# A minibinder against a Paenibacillus DinB family protein

The surface this binder covers is a largely hydrophobic patch on a DinB family protein from Paenibacillus. A short helical stretch presents aromatic and branched side chains alongside a serine and an arginine, with loops at its edge. All structures here, and every gain, loss or tie, are computed rather than measured.

Target sequence: MDSKQAFTRFEELSQDYITTIKRYSYEDLLFKPSPTSWSLGELNNHVVGTGFIQMETLMNCRTAAALPKKKSWSGRIVYFIGSIPPIKVKMPETIEHTPFQPCSKEQLLERWHSFLNTMRELETLVSTIPRDQKMKQPYLGYLNAEEWYEHIVMHVAHHLRQQTRIERVLRKRIQDHN

Starting binder, 66 residues: QEEEEEELVLTKEDLKEFKEAAEQLGMGPLFEKALKAYKKKHGKKKIRFAAFMKEFKRAEAEEEAQ

Predicted structure:
């Protein structure tokens, strides 16, 4: 998937997230389905926040040493398939972090628009960064700028399934409202 | 890397690492299904990465359809 196709896909995905945010009140966005599950607000902050970290890492490819490092076996699988599968834990699960709740609905939407605008700007830039200049992703191995750009889109797409599940629970709660 | 990946013949160690990676991704059953299908079509030797990945992707598509 080239960067133009990746941005087109990203734009579609971002609209799904934005439309969902606009559908609910701020208070509903903060609702947690369980103590160990994320709210829509927390999920969206995670997706956007991770996106910005990944874009910063992408840009660091500009100054990375040209090394013969490659993707891991997990990276080879993910990129051949073109998607991040649902991750299944084979060992006892550990809770790594809970993202912050958004400060407001408006701030969350502004963060999404900023993410979208930055991805639009990067679309033409990533092809100018040498493909042998790579930054390590902990699970996928060494990725060049074009691969990082695609990875950002895969991560956004991956979490959309989780957003749908959370939204279903939230809609049922609203139906059962007091 | 596309050209290198198509010509890559998996050693026994590569296959072990591939299996472990597939399991970490929650795709262990798909790996086993793909390996069985590959051996049925191509015999017991030389596992070529690209050809194996085609069986892997086919197995995934079948699970999605079910």

At the start, the binder's L8, L10, D14, E17, F18, A21 and F49 gather around target W73. Binder L25 reaches along the patch toward target P85, and helix 4 covers target F80 and I81. Residues numbered 70 and above always belong to the target. Each design is compared with the parent, the best design up to that point.

## Design 1: L25F

With L25F, predicted binding is weaker. In the parent, this helix 2 leucine nestles among target S74, I77, V78 and P85. The phenylalanine variant has no reliable placement on the target, which suggests that a broad, rigid ring fits this spot poorly. L25 stays.

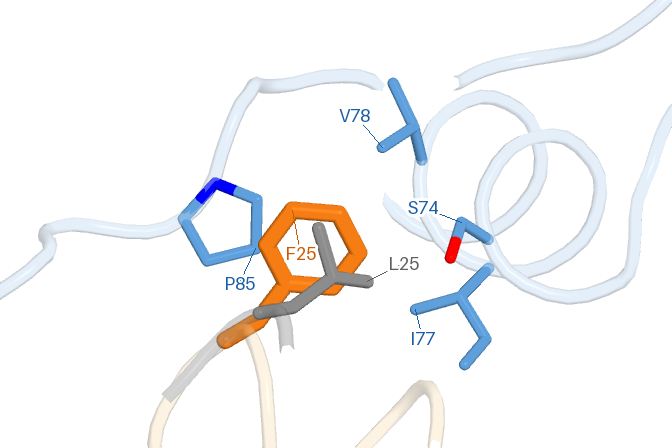
L25F beside target S74, I77, V78 and P85, with the old side chain gray, the new one orange and target residues blue. These views use one predicted model apiece and draw its polar contacts as dashes; the description keeps to bonds found in a majority of the models.

## Design 2: A21T

A21T comes out behind in the prediction. The alanine's methyl group, on helix 2, lies against target W73 and S74, and with threonine the binding position becomes uncertain. There may be too little room for a branched side chain. The edit is dropped.

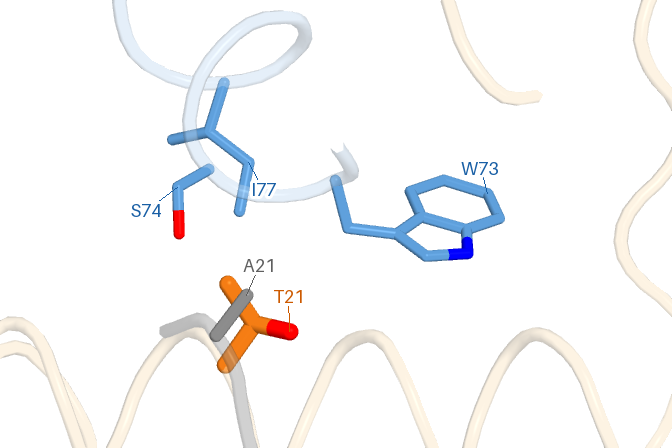
A21T with target W73, S74 and I77.

## Design 3: F18L

F18L improves predicted binding. Leucine keeps the phenylalanine's contacts from helix 2 to target W73 and I77, and binder M53 now reaches I77 too. A smaller side chain that is still hydrophobic may let the binder close more snugly around that isoleucine. This design becomes the parent.

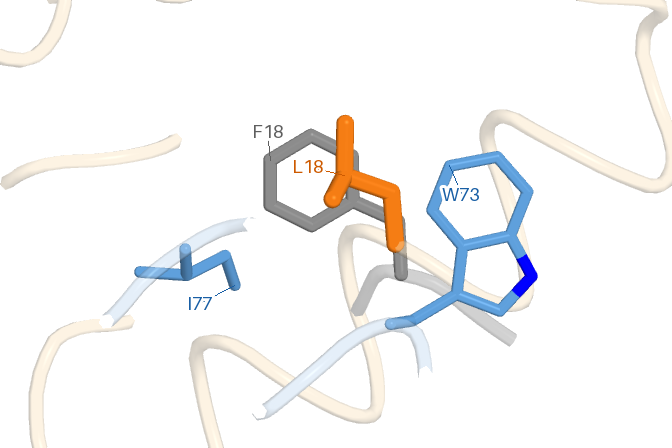
F18L with target W73 and I77.

## Design 4: L10F+P29D+K54E

L10F+P29D+K54E is computed to be strongly unfavorable. In the parent, loop residue L10 rests on target W73, K54 in helix 4 lies against F80, and P29 in helix 3 makes no lasting contact. The variant cannot be placed with confidence. Crowding near W73 is possible, but the edits cannot be separated, and none is kept.

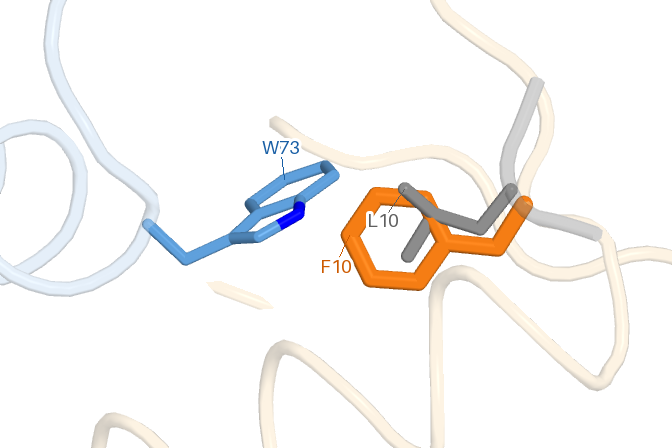
L10F with target W73.

## Design 5: F49V+K57S

Predicted binding is much weaker with F49V+K57S. Both edits shorten helix 4 side chains: F49 covers target W73 and R76, and K57 leans on F80. No dependable complex emerges. Valine and serine probably lack the reach for those contacts, though either edit could dominate. The parent stands.

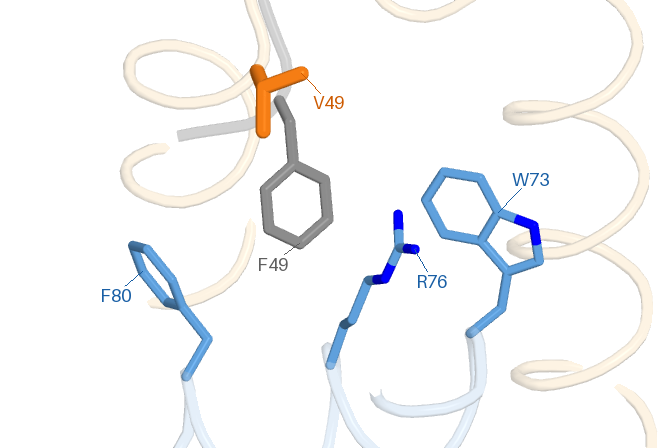
F49V with target W73, R76 and F80, the variant laid onto the earlier design's pose.

## Design 6: M53I

M53I alone falls far behind in the prediction. The helix 4 methionine touches target I77 and F80, whereas the isoleucine variant has no well-defined position. Both residues are hydrophobic, so shape is the likely issue: a slender, flexible chain can settle where a shorter, branched one may not. M53 is retained.

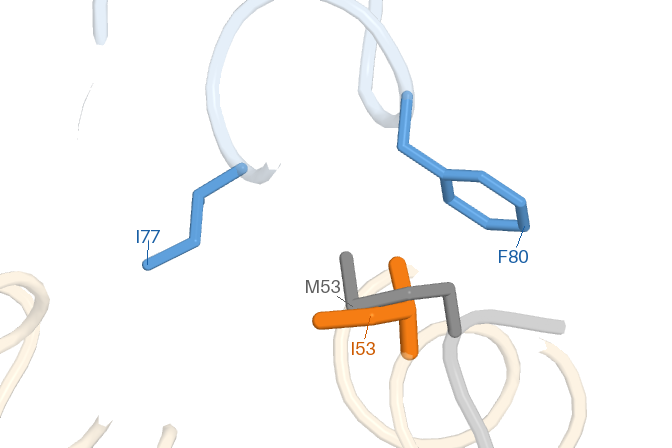
M53I with target I77 and F80.

## Design 7: D14W+L25F

D14W+L25F sharply reduces predicted binding. These helix 2 edits put large rings where D14 meets target W73 and where L25 meets S74, I77, V78 and P85. The binder's placement is again unreliable. L25F was unfavorable alone on an earlier parent, so tryptophan's own effect is unclear. Both edits are discarded.

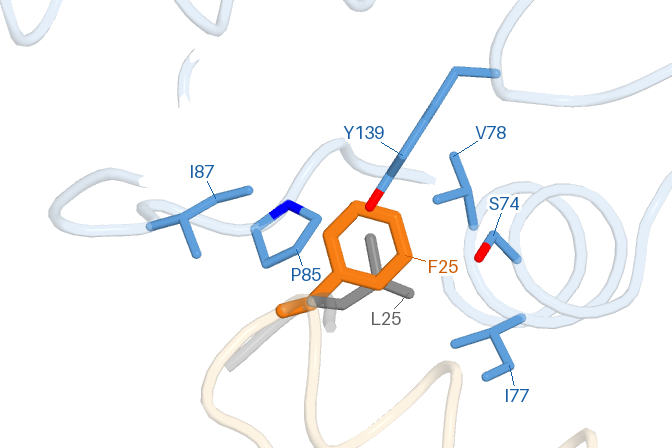
L25F with target S74, I77, V78, P85, I87 and Y139, the variant laid onto the earlier design's pose.

## Design 8: L8Q

Predicted binding is stronger with L8Q. In the parent, this loop leucine only grazes target W73 and R76. Glutamine forms a hydrogen bond to R76, and since its amide oxygen is a good partner for arginine, that plausibly explains the gain. L8Q is carried forward.

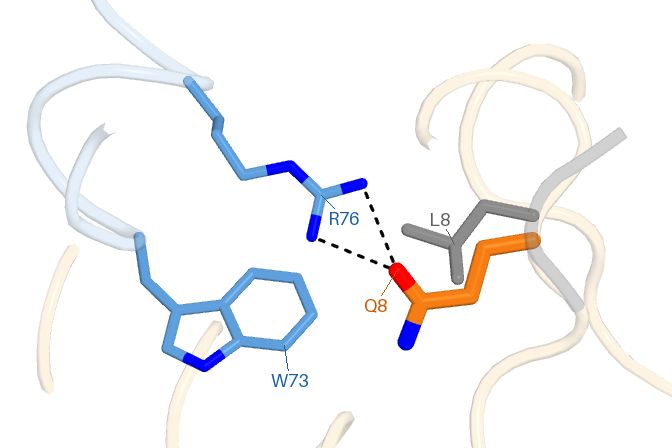
L8Q with target W73 and R76.

## Design 9: Q8F+Q24N+F49L

Q8F+Q24N+F49L comes out well behind in the prediction. F8 gives up the hydrogen bond to target R76 and merely brushes W73. L49 keeps W73 but loses R76, while position 24 in helix 2 trades a faint contact with S74 for one with I87. Leaving the arginine less engaged is a likely cost, though no edit is isolated. The parent remains.

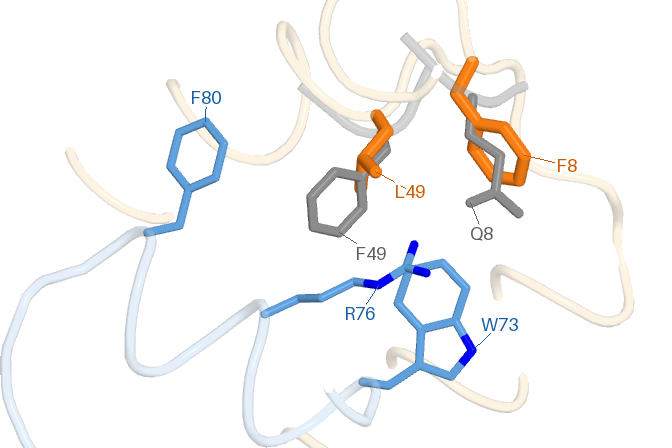
F49L and Q8F with target W73, R76 and F80.

## Design 10: E5P+F49H

The pair E5P+F49H is computed to be highly unfavorable. In the parent, E5 lightly touches target R76 and F49 lies against W73 and R76. The variant's position is left in doubt. Proline could disrupt helix 1, and histidine offers a smaller, more polar ring than phenylalanine. Neither edit is adopted.

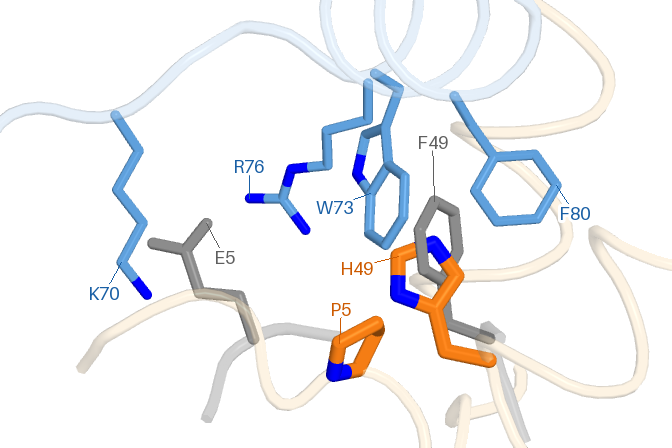
F49H and E5P with target K70, W73, R76 and F80.

## Design 11: E5S+A22Y

Predicted binding drops steeply with E5S+A22Y. Serine loses the glutamate's light touch on target R76, while tyrosine in helix 2 presses against I77, which alanine only skims. The contacts do not explain so large a loss; the bulky ring might strain the binder's own packing. The parent is kept.

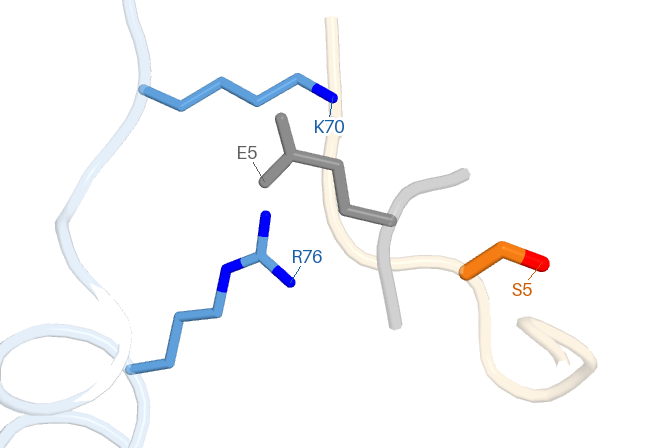
E5S with target K70 and R76.

## Design 12: E2D+A22L+M53L

For E2D+A22L+M53L, predicted binding is far weaker. In the parent, E2 in helix 1 has no persistent target contact, A22 skims target I77, and M53 sits against I77 and F80. The variant yields no trustworthy arrangement. This fits a preference for methionine at 53, but enlarging A22 could also contribute. All three edits are dropped.

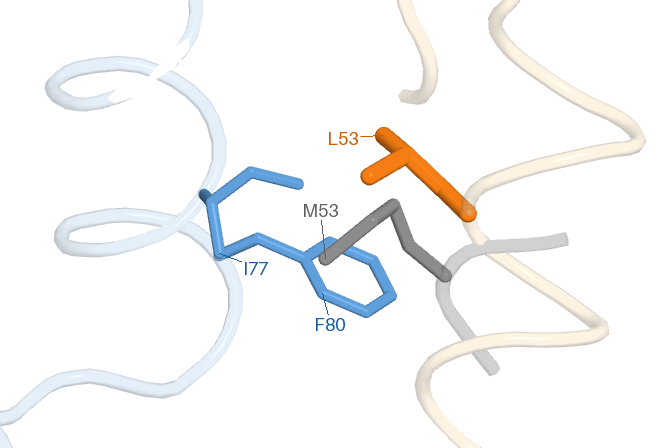
M53L with target I77 and F80.

## Design 13: Q1S+E60L

Q1S+E60L comes out ahead in the prediction. Position 1 makes no steady contact before or after. In helix 4, E60 hardly reaches target I81, whereas leucine settles against it. Matching an isoleucine with a nonpolar neighbor is the likelier source of the gain, although the edits are not tested apart. Both enter the parent.

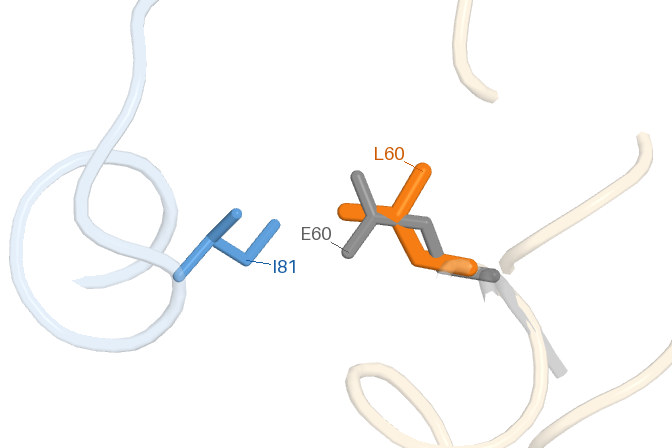
E60L with target I81.

## Design 14: A21M

A21M is computed to be very unfavorable. It puts a long side chain where alanine fits against target W73 and S74, and the binder no longer has a clear position. Together with A21T, this suggests that helix 2 passes too close to the target here for anything larger. The edit is not kept.

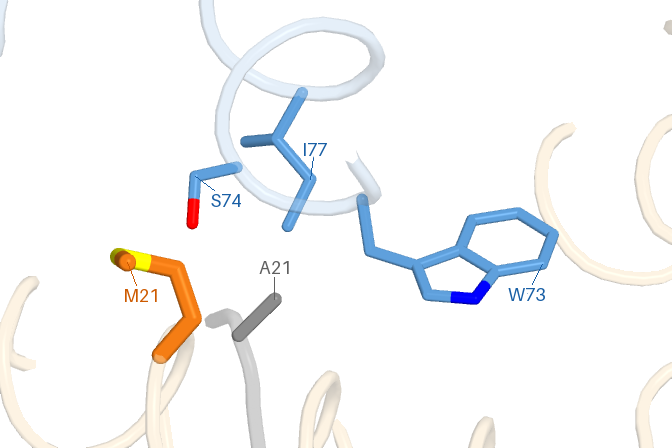
A21M with target W73, S74 and I77.

## Design 15: E6N+K33N

E6N+K33N leaves predicted binding essentially unchanged. Neither original residue has a lasting target contact. N6 in helix 1 just brushes target F80, and N33 in helix 3 stays off the interface. Binder E5 gains a salt bridge to target K71, with no evident net benefit. The parent stays.

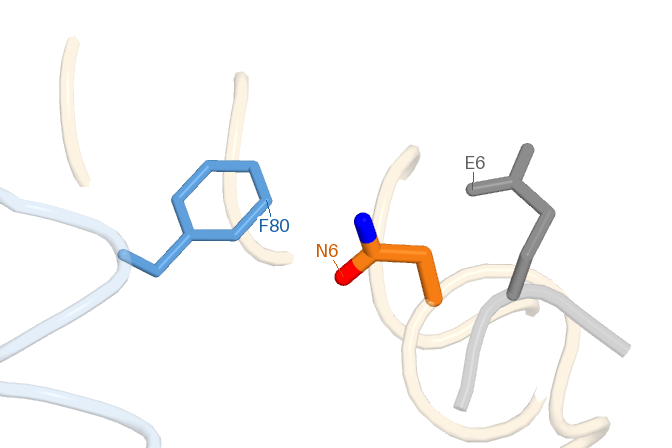
E6N with target F80.

## Design 16: E5A+L10Q+K54F

With E5A+L10Q+K54F, predicted binding is greatly reduced. The binder shifts, E5's contact with target R76 and L10's with W73 disappear, and F54 only grazes F80, where lysine lay firmly. Q8 also loses its hydrogen bond to R76. The N-terminal segment seems to have lost its hold, but no single edit can be blamed. None is retained.

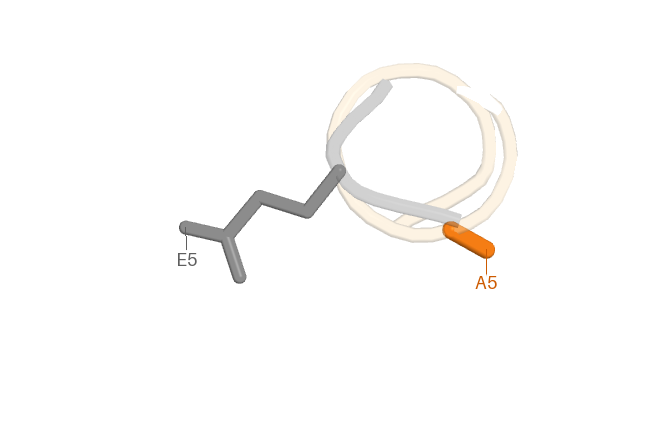
E5A, with the old binder laid onto the new pose and no target residue close enough to be drawn.

## Design 17: E17H+A21G+K54E

Predicted binding is improved by E17H+A21G+K54E. In helix 2, H17 still lies against target W73, without the glutamate's hydrogen bond. G21 exchanges alanine's contacts with W73 and S74 for a backbone hydrogen bond to S74. E54 rests on F80, as lysine did.

Elsewhere, Q24 gains a hydrogen bond to S74, A50 meets F80 and K57 reaches I81, while M27 loses I81, F49 loses W73 and F56 loses I77. Removing the methyl group may let helix 2 approach S74 more closely, consistent with the losses for larger residues at 21. Credit still belongs to the set, which becomes the parent.

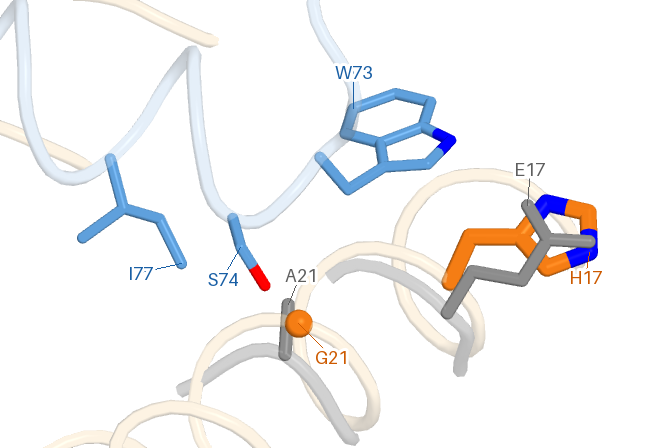
A21G and E17H with target W73, S74 and I77.

## Design 18: E6N

E6N alone is about level with the parent in the prediction. As before, asparagine glances off target F80 where glutamate has no steady contact. Binder L25 also loses touch with P85. Position 6 appears peripheral, and the edit is left out.

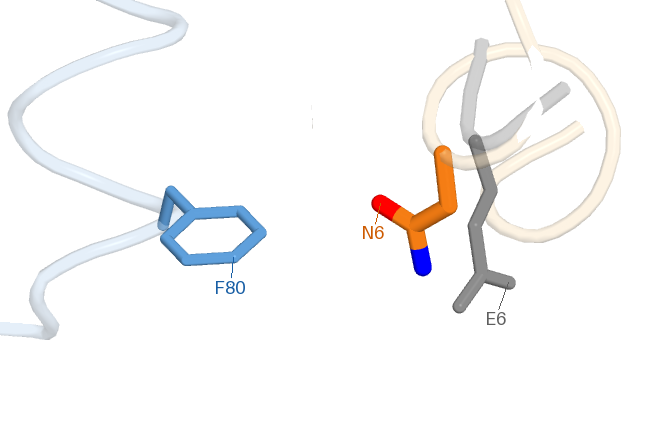
E6N with target F80.

## The resulting binder

Design 17 is the best overall, carrying Q1S+L8Q+E17H+F18L+A21G+K54E+E60L. Its predicted binding is much stronger than that of the starting binder, and its interface is modelled with confidence.

Final sequence: SEEEEEEQVLTKEDLKHLKEGAEQLGMGPLFEKALKAYKKKHGKKKIRFAAFMEEFKRALAEEEAQ

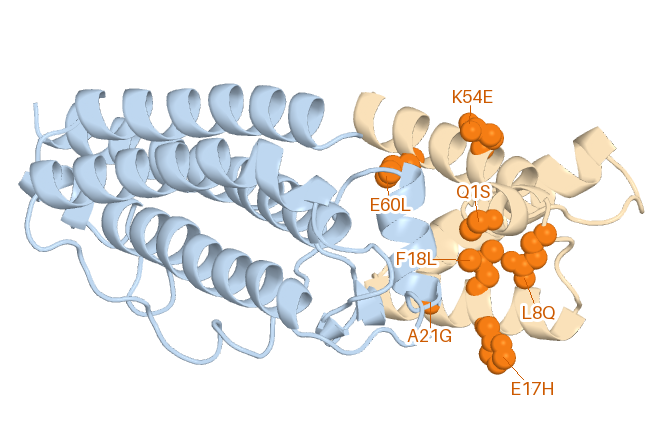
The whole final complex, with the target pale blue, the binder pale orange and side chains that differ from the start as orange spheres.

## What the target wants

The predictions favor close hydrophobic packing along target W73, I77, V78, F80 and I81. Binder L10, D14, H17 and L18 surround W73, with leucine preferred to phenylalanine at 18 and also at 25, which spans S74 to P85. Helix 4 supplies a flexible methionine at 53 for I77 and F80, supported by A50, E54 and K57 at F80 and by F56, K57 and L60 at I81.

At the polar spots, the predictions favor matching partners. Target R76 takes a hydrogen bond from Q8, a salt bridge from E5 and cover from F49. Target S74 is best met by a very small residue at 21, with the glycine backbone and Q24 forming hydrogen bonds.

The clearest things to avoid are side chains larger than alanine at 21, phenylalanine at 25 and isoleucine at 53. Replacing E5, L10 or F49, or enlarging A22, also fares badly in the predictions, but only ever alongside other edits, so those warnings are less certain.